# Tracing edits to a minibinder against a DUF1203 domain-containing protein

Target, a DUF1203 domain-containing protein or one domain of it: MTFQIHGLQLPQFQPLFSLDDIALNAIGALRMVADAPNSAPCRVSLADATPGERLLLLNHRHLDVPSSPYRGDGPIFVREAAEERVPAPGEIPDMLGRRLLSARVYDAAWMMLDADVVEGRDLAERLAAWFDDPGVTAIHLHTARRGCFMALASPARA

Starting binder, 80 residues: MSEESKEELEELQEAAKELIEAVQEALKDNPEKLKKFEKFKESVEKLFETVESGPDKYQFARNIELILKALYAIAQERLK

The predicted pose of the binder on its target:
């Protein structure tokens, strides 16, 4: 069993890019500009912003299943110019490959079965190993230090 | 989707429509701001179309809630 990485869908963020700062502040969001390479990982395009790109920083609820105690939210970046990306099965976006990640492994009821800290360069091998267990249905990837949600991995056929 | 979640989504869509109309009325004498608001309105309408017509019609409730809070803030500022 292999895996597929998923980014977030764009339509839920598109209206927010039209807001002025007063309206953004009212919802706890912030417009920013990327000031360094590899510093602002976009969860829609699964790519870091290029310096000078406009960004939205907002709170995103990455797990919101009422029957799971693992409900969670946290800050994410979305590039204003983002396009949705669908990585191929087994493909690790460079945004993930260059980072130290916290992997959070879930079953179909969204109960956590396992967790580990994984170097991005080892992520493909670790995901494939976790998805060999048919009870594993989803893995959330977070930045290891700040704990921000990055992406979802699901089981897939190669 | 639960019956409760479907009712919540419908209530959010109705609230969004009412707030959009209020903001448009408040901006009718400011063409530059109305034009910027129309882009926001179009994006919101597209989101609701995506939610209504797709296999994931009820999954964006959180972001719709955020959009309504933003609309309410815009309306309050313009009605002062």
């Amino acid at each position: 069993m292999t895996f597929q990485i998923h980014g977030l869908q764009l339509p839920q963020f598109q209206p927010l890019f039209s807001l002025d700062d007063i309206a953004l502040n009212a919802i706890g969001a912030l417009r920013m500009v990327a000031d360094a390479p590899n510093s602002a990982p976009c969860r829609v395009s699964l790519a870091d912003a290029t310096p000078g790109e406009r960004l939205l920083l907002l709170n995103h609820r990455h797990l919101d299943v009422p029957s799971s105690p693992y409900r969670g939210d946290g800050p994410i970046f979305v590039r204003e110019a983002a396009e949705e990306r669908v990585p191929a099965p087994g493909e690790i976006p460079d945004m993930l490959g260059r980072r130290l990640l916290s992997a959070r492994v879930y079953d179909a009821a969204w109960m956590m079965l396992d967790a580990d800290v994984v170097e991005g360069r080892d992520l493909a091998e670790r995901l494939a190993a976790w998805f060999d267990d048919p009870g594993v249905t989803a893995i959330h990837l977070h930045t290891a230090r700040r704990g921000c949600f990055m992406a979802l991995a699901s089981p897939a056929r190669a | 989707m639960s019956e409760e979640s479907k009712e919540e989504l419908e209530e959010l869509q109705e609230a969004a429509k009412e707030l959009i109309e209020a903001v448009q009325e408040a901006l009718k004498d400011n063409p530059e701001k109305l034009k910027k608001f129309e882009k926001f309105k179009e994006s919101v309408e597209k989101l609701f179309e995506t939610v209504e017509s797709g296999p994931d019609k009820y999954q964006f409730a959180r972001n719709i809630e955020l959009i309504l809070k933003a609309l309410y803030a815009i309306a309050q500022e313009r009605l002062k």

The binder's second and third helices lay across a helical stretch of the target, from P11 to I27, and reached target R61 on a strand. The site mixed nonpolar side chains, such as target P15 and L19, with polar ones, such as target Q12. All structures and outcomes here were computed by a prediction model, not measured, and real binding may differ.

1. The first mutant combined F60Q and N63T in helix 3. Binder F60 had rested against target Q9 and Q12, while binder N63 hydrogen-bonded to the Q12 backbone. The ranking hardly moved, and neither edit was kept. Binder Q60 made no steady contact, but T63 still hydrogen-bonded to target Q12, suggesting that the ring was dispensable here.

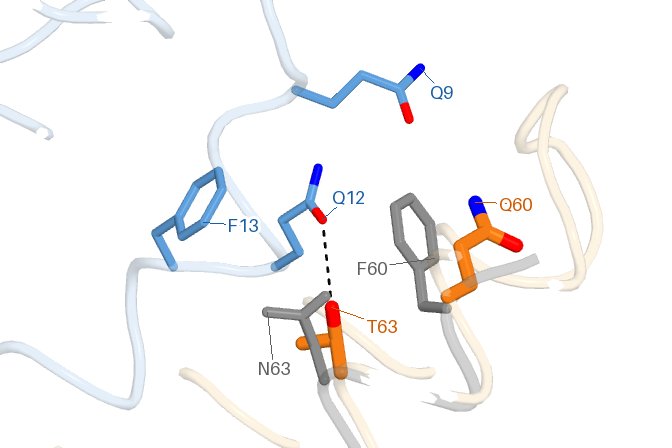
F60Q and N63T near target Q9, Q12 and F13, with old side chains gray, new ones orange and target residues blue. Here and below, any dashes link polar atoms that lie close in one sampled model; some don't hold up in repeat predictions, and the text doesn't count them.

2. K39Y replaced a helix 2 lysine that grazed target S18, and N63V replaced the asparagine bonded to target Q12. This mutant ranked level with the start and was set aside. Binder Y39 hydrogen-bonded to target Q14, whereas binder V63 only touched target Q12, so gains and losses may have cancelled.

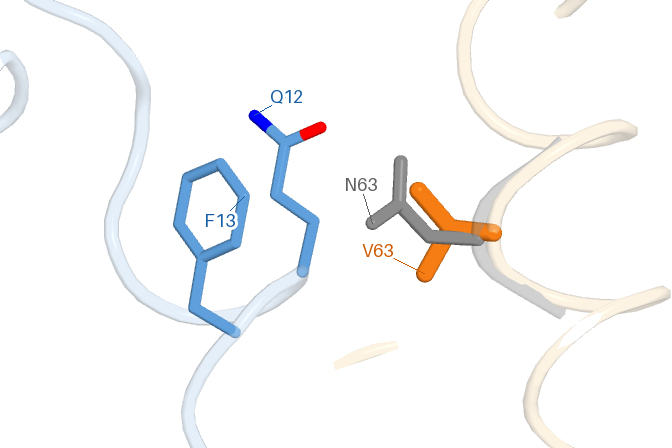
N63V beside target Q12 and F13.

3. F40Y added a hydroxyl to the helix 2 ring covering target P15, S18 and L19, while L66K replaced a helix 3 leucine against target I27. The pair ranked worse and was dropped. The binder could not be placed reliably; plausibly, these largely nonpolar patches disfavored the hydroxyl, the charge or both.

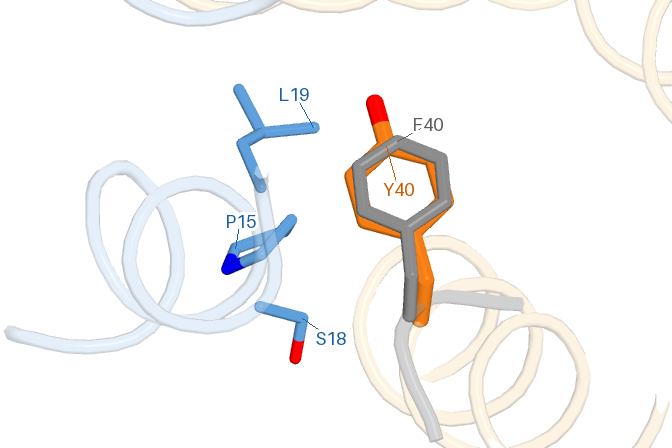
F40Y with target P15, S18 and L19.

4. S43E, G54M and N63T came together. Binder S43 had touched target Q14 and P15, binder G54 sat in a loop without steady contact, and binder N63 bonded to target Q12. The mutant ranked better, becoming the best design so far. Binder E43 kept the serine's partners, T63 leaned on target Q12, and M54 reached target P11. That added nonpolar contact may have helped, though no edit was tested alone.

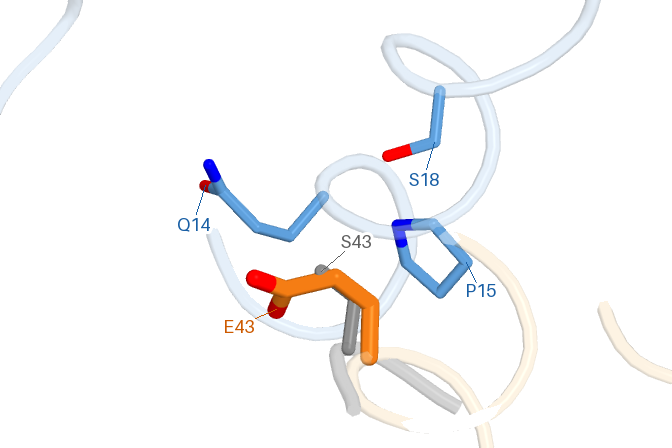
S43E alongside target Q14, P15 and S18.

5. F60K and E65K put lysines into helix 3, where F60 had contacted target Q12 and E65 had skimmed target R61. They were expected to make little difference and were not retained. Neither lysine held a target contact, but binder Q59 gained a hydrogen bond to target Q12, perhaps compensating.

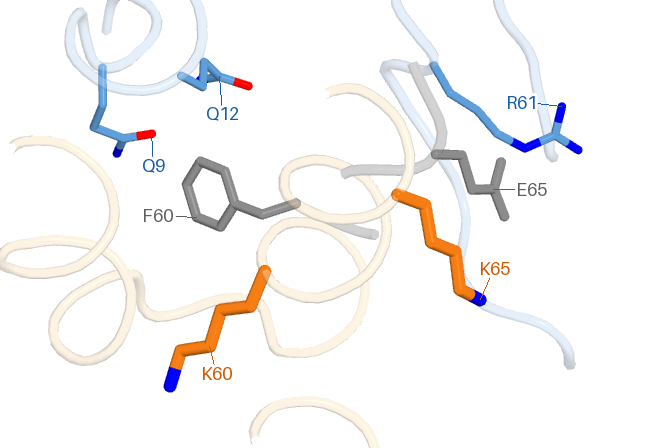
F60K and E65K near target Q9, Q12 and R61.

6. R62E reversed a helix 3 charge lying against the similarly positive target R61, and K69I replaced a lysine that just reached target I27. The result ranked far better, and both edits were carried forward. Binder E62 formed a salt bridge with target R61 and hydrogen bonds to target H60 and the R61 backbone. Binder I69 settled against target A26 and I27. Turning repulsion into attraction probably mattered, and the nonpolar packing may have contributed.

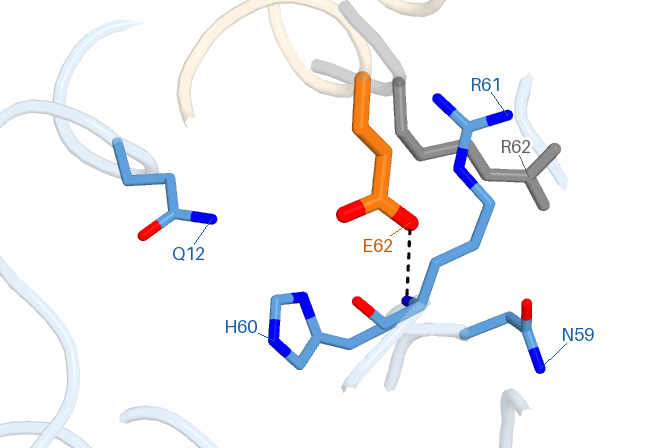
R62E among target Q12, N59, H60 and R61.

7. E7K altered a helix 1 residue with no steady target contact, while E62R replaced the glutamate bonded to target H60 and R61. These edits were expected to hurt and were discarded. Binder R62 hydrogen-bonded to target N59 but again put positive charge beside target R61. Since binder K7 made no lasting contact, position 62 was the likelier cause.

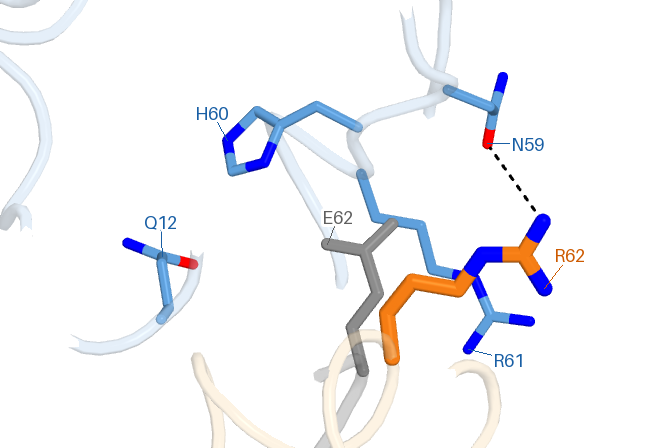
E62R facing target N59, H60 and R61.

8. T63D, A70M and A73Y all fell in helix 3. Binder T63 had bonded to the target Q12 backbone, A70 had sat against target L19, and A73 had brushed target A23 and A26. The mutant ranked far worse and was abandoned. No trustworthy pose emerged. Larger side chains may have crowded the target helix, or the aspartate may have been poorly accommodated.

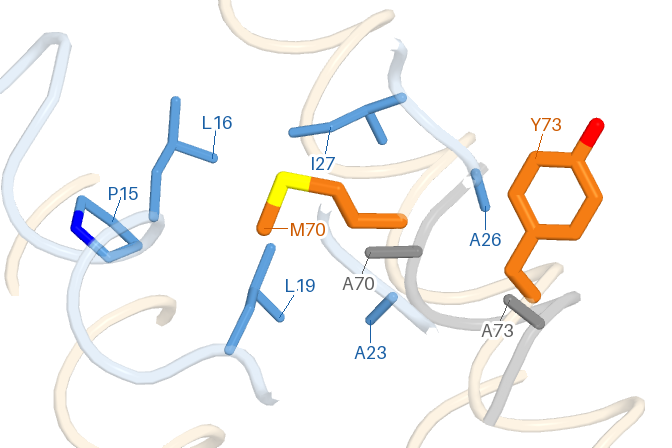
A70M and A73Y, overlaid on the earlier design's pose, near target L19, A23, A26 and I27.

9. F40A and F60V removed the binder rings lying on target P15, S18 and L19 and on target P11 and Q12, respectively. This was expected to hurt greatly, so both rings stayed. The mutant's placement was uncertain. Because position 60 had tolerated glutamine and lysine, losing the broad packing of binder F40 was the more plausible explanation.

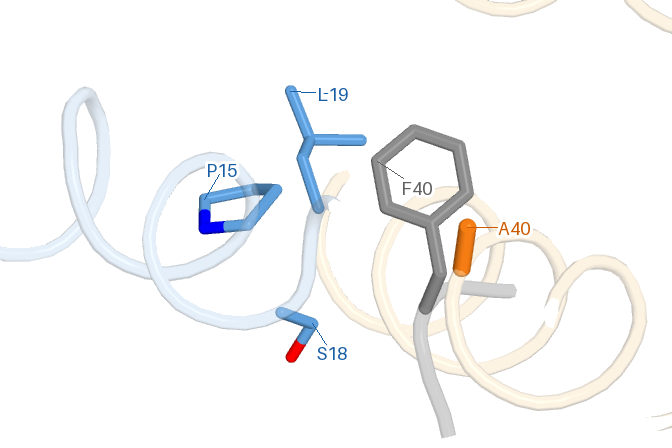
F40A opposite target P15, S18 and L19.

10. T50S trimmed a helix 2 threonine touching target P11, and M54S shortened the loop methionine, by then only grazing target Q9. The ranking was essentially unchanged, and the best design so far stood. Binder S50 still met target P11, which may explain the tolerance, although S54 had no steady partner and binder E62 lost its salt bridge.

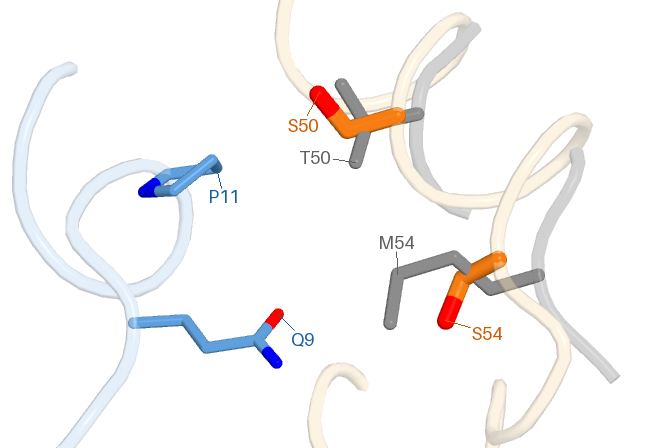
T50S and M54S near target Q9 and P11.

11. K39E reversed a charge lightly touching target S18, and E62D shortened the glutamate engaging target H60 and R61. Together they ranked worse and went no further. Binder D62 kept the salt bridge but lost the hydrogen bonds to target H60 and the R61 backbone, while binder E39 remained peripheral. Glutamate's reach therefore seemed to matter alongside its charge.

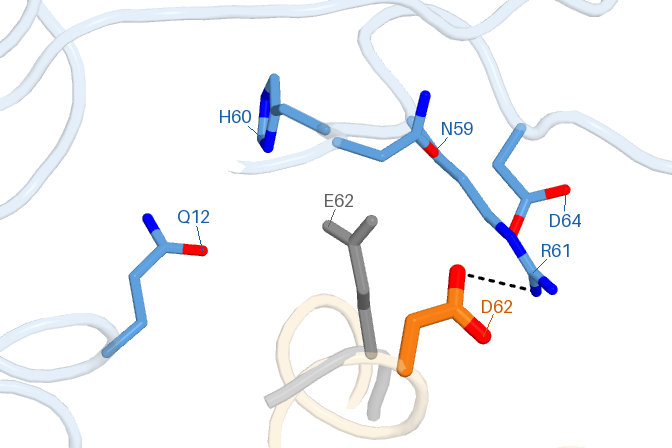
E62D with target N59, H60, R61 and D64.

12. Y58K and Q59A changed neighbors in helix 3. The tyrosine had no steady target contact, and the glutamine only brushed target Q9 and Q12. The edits were expected to help and were adopted. The backbone of binder A59 hydrogen-bonded to target Q12, while binder K58 stayed unengaged. A smaller side chain may have eased that approach, but the bond had also appeared in mutant 10 without benefit.

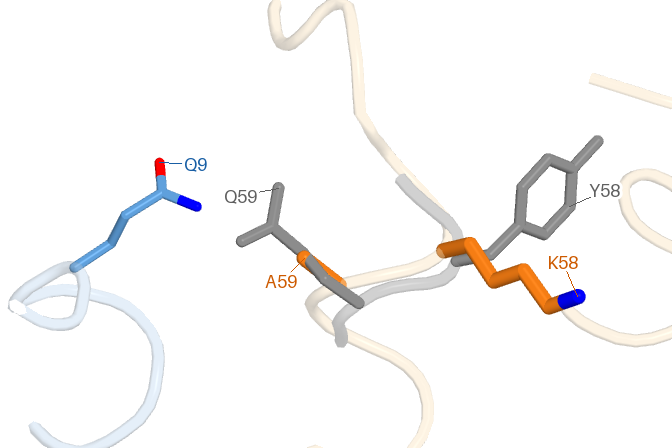
Q59A and Y58K near target Q9.

13. L47F and T50I modified helix 2, where the leucine had touched target P11 and P15 and the threonine target P11. Ranking better, this mutant became the best design so far. Binder F47 and I50 kept the same partners, so their larger nonpolar surfaces may simply have covered the proline rings more fully.

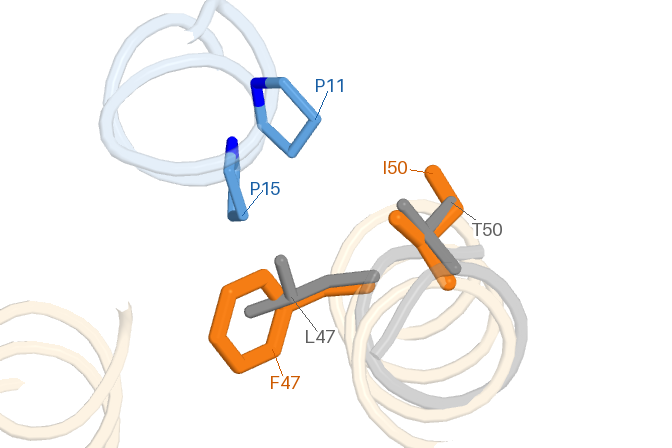
L47F and T50I against target P11 and P15.

14. A75E added charge at a helix 3 position without steady target contact, and E77Q neutralized a glutamate resting on target I22. No real change was expected, and neither was kept. Binder E75 found no partner and Q77 still touched target I22, suggesting that this contact did not require charge.

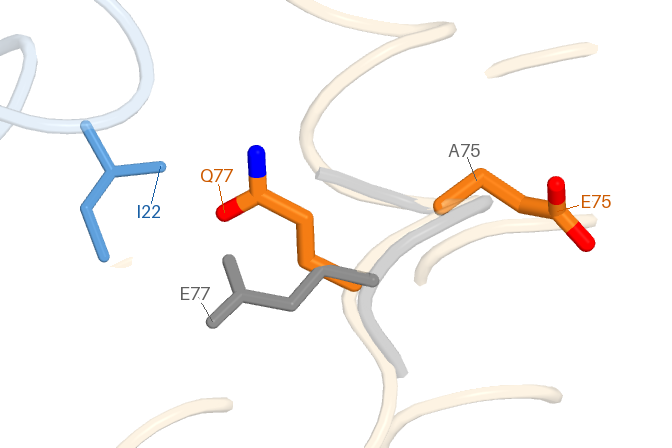
E77Q and A75E with target I22.

15. I50V shortened the side chain on target P11, and E62L replaced the glutamate hydrogen-bonded to target H60 and the R61 backbone. The mutant ranked far worse and was rejected. Binder V50 still touched target P11, whereas binder L62 lay against target R61 without those bonds. Their loss was the likelier cause.

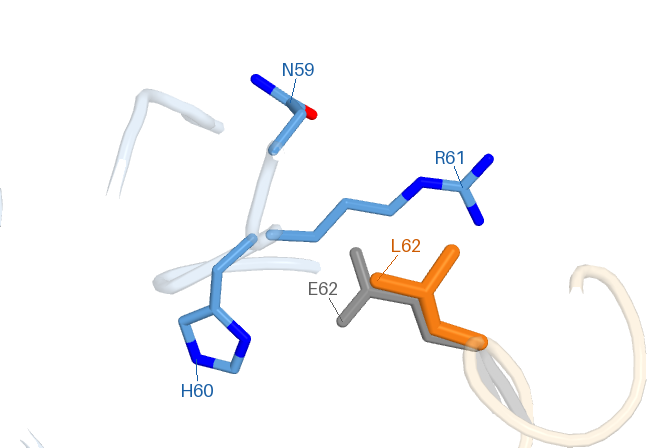
E62L beside target N59, H60 and R61.

16. E62Q, T63L and I67L changed the helix 3 residues that had met target H60 and R61, Q12, and P15, respectively. They were expected to hurt badly and were not carried forward. Binder Q62 hydrogen-bonded to target N59 and the R61 backbone, but no longer to target H60. Binder L63 gained packing but lost the bond to target Q12, and binder L67 only skimmed target P15 and L16. Lost charge, altered bonding and poorer fit could each have contributed.

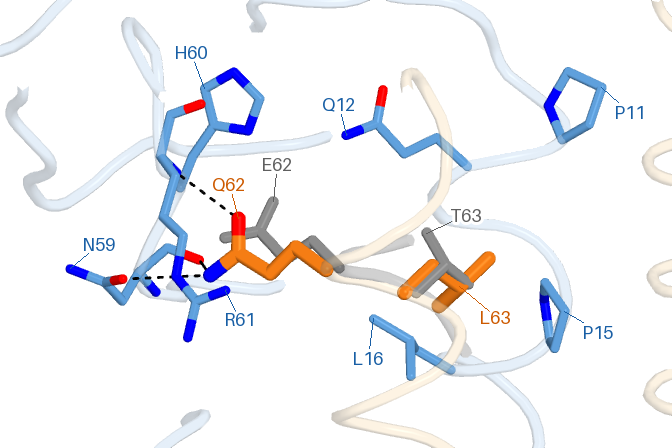
E62Q and T63L amid target Q12, P15, L16, N59, H60 and R61.

The best design overall was mutant 13, which ranked far better than the start and had a confidently predicted interface. It carried S43E, L47F, T50I, G54M, Y58K, Q59A, R62E, N63T and K69I.

Final binder: MSEESKEELEELQEAAKELIEAVQEALKDNPEKLKKFEKFKEEVEKFFEIVESMPDKKAFAETIELILIALYAIAQERLK

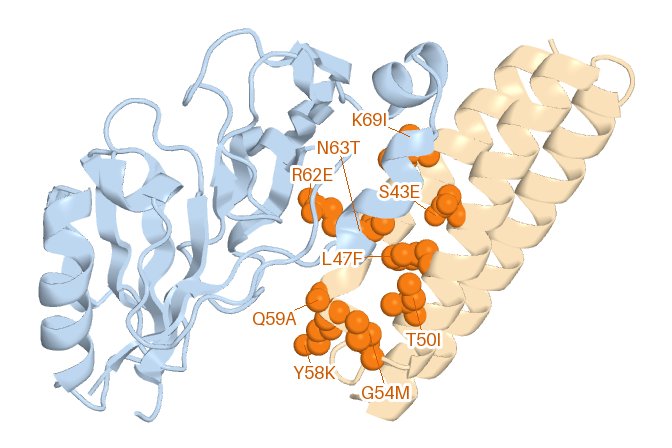
The whole final complex, with the target pale blue, the binder pale orange and side chains differing from the start as orange spheres.

The predictions most consistently favored glutamate at binder position 62, with the charge and reach to engage target H60 and R61. Mutants carrying arginine, aspartate, leucine or glutamine there all ranked worse, though each included other edits. In the final model, binder E65 supplied the salt bridge to target R61, while binder T63 and the A59 backbone hydrogen-bonded to target Q12.

Along the target's helical stretch, the predictions favored nonpolar cover: binder F40, F47, I50 and I67 over target P11, P15 and L19, and binder L66 and I69 on target I27. Binder positions 60 and 77 appeared more permissive. Judging from combined edits, the changes to avoid were shrinking F40, adding polarity at binder positions 40 and 66, placing aspartate or leucine at 63, and enlarging the alanines at 70 and 73.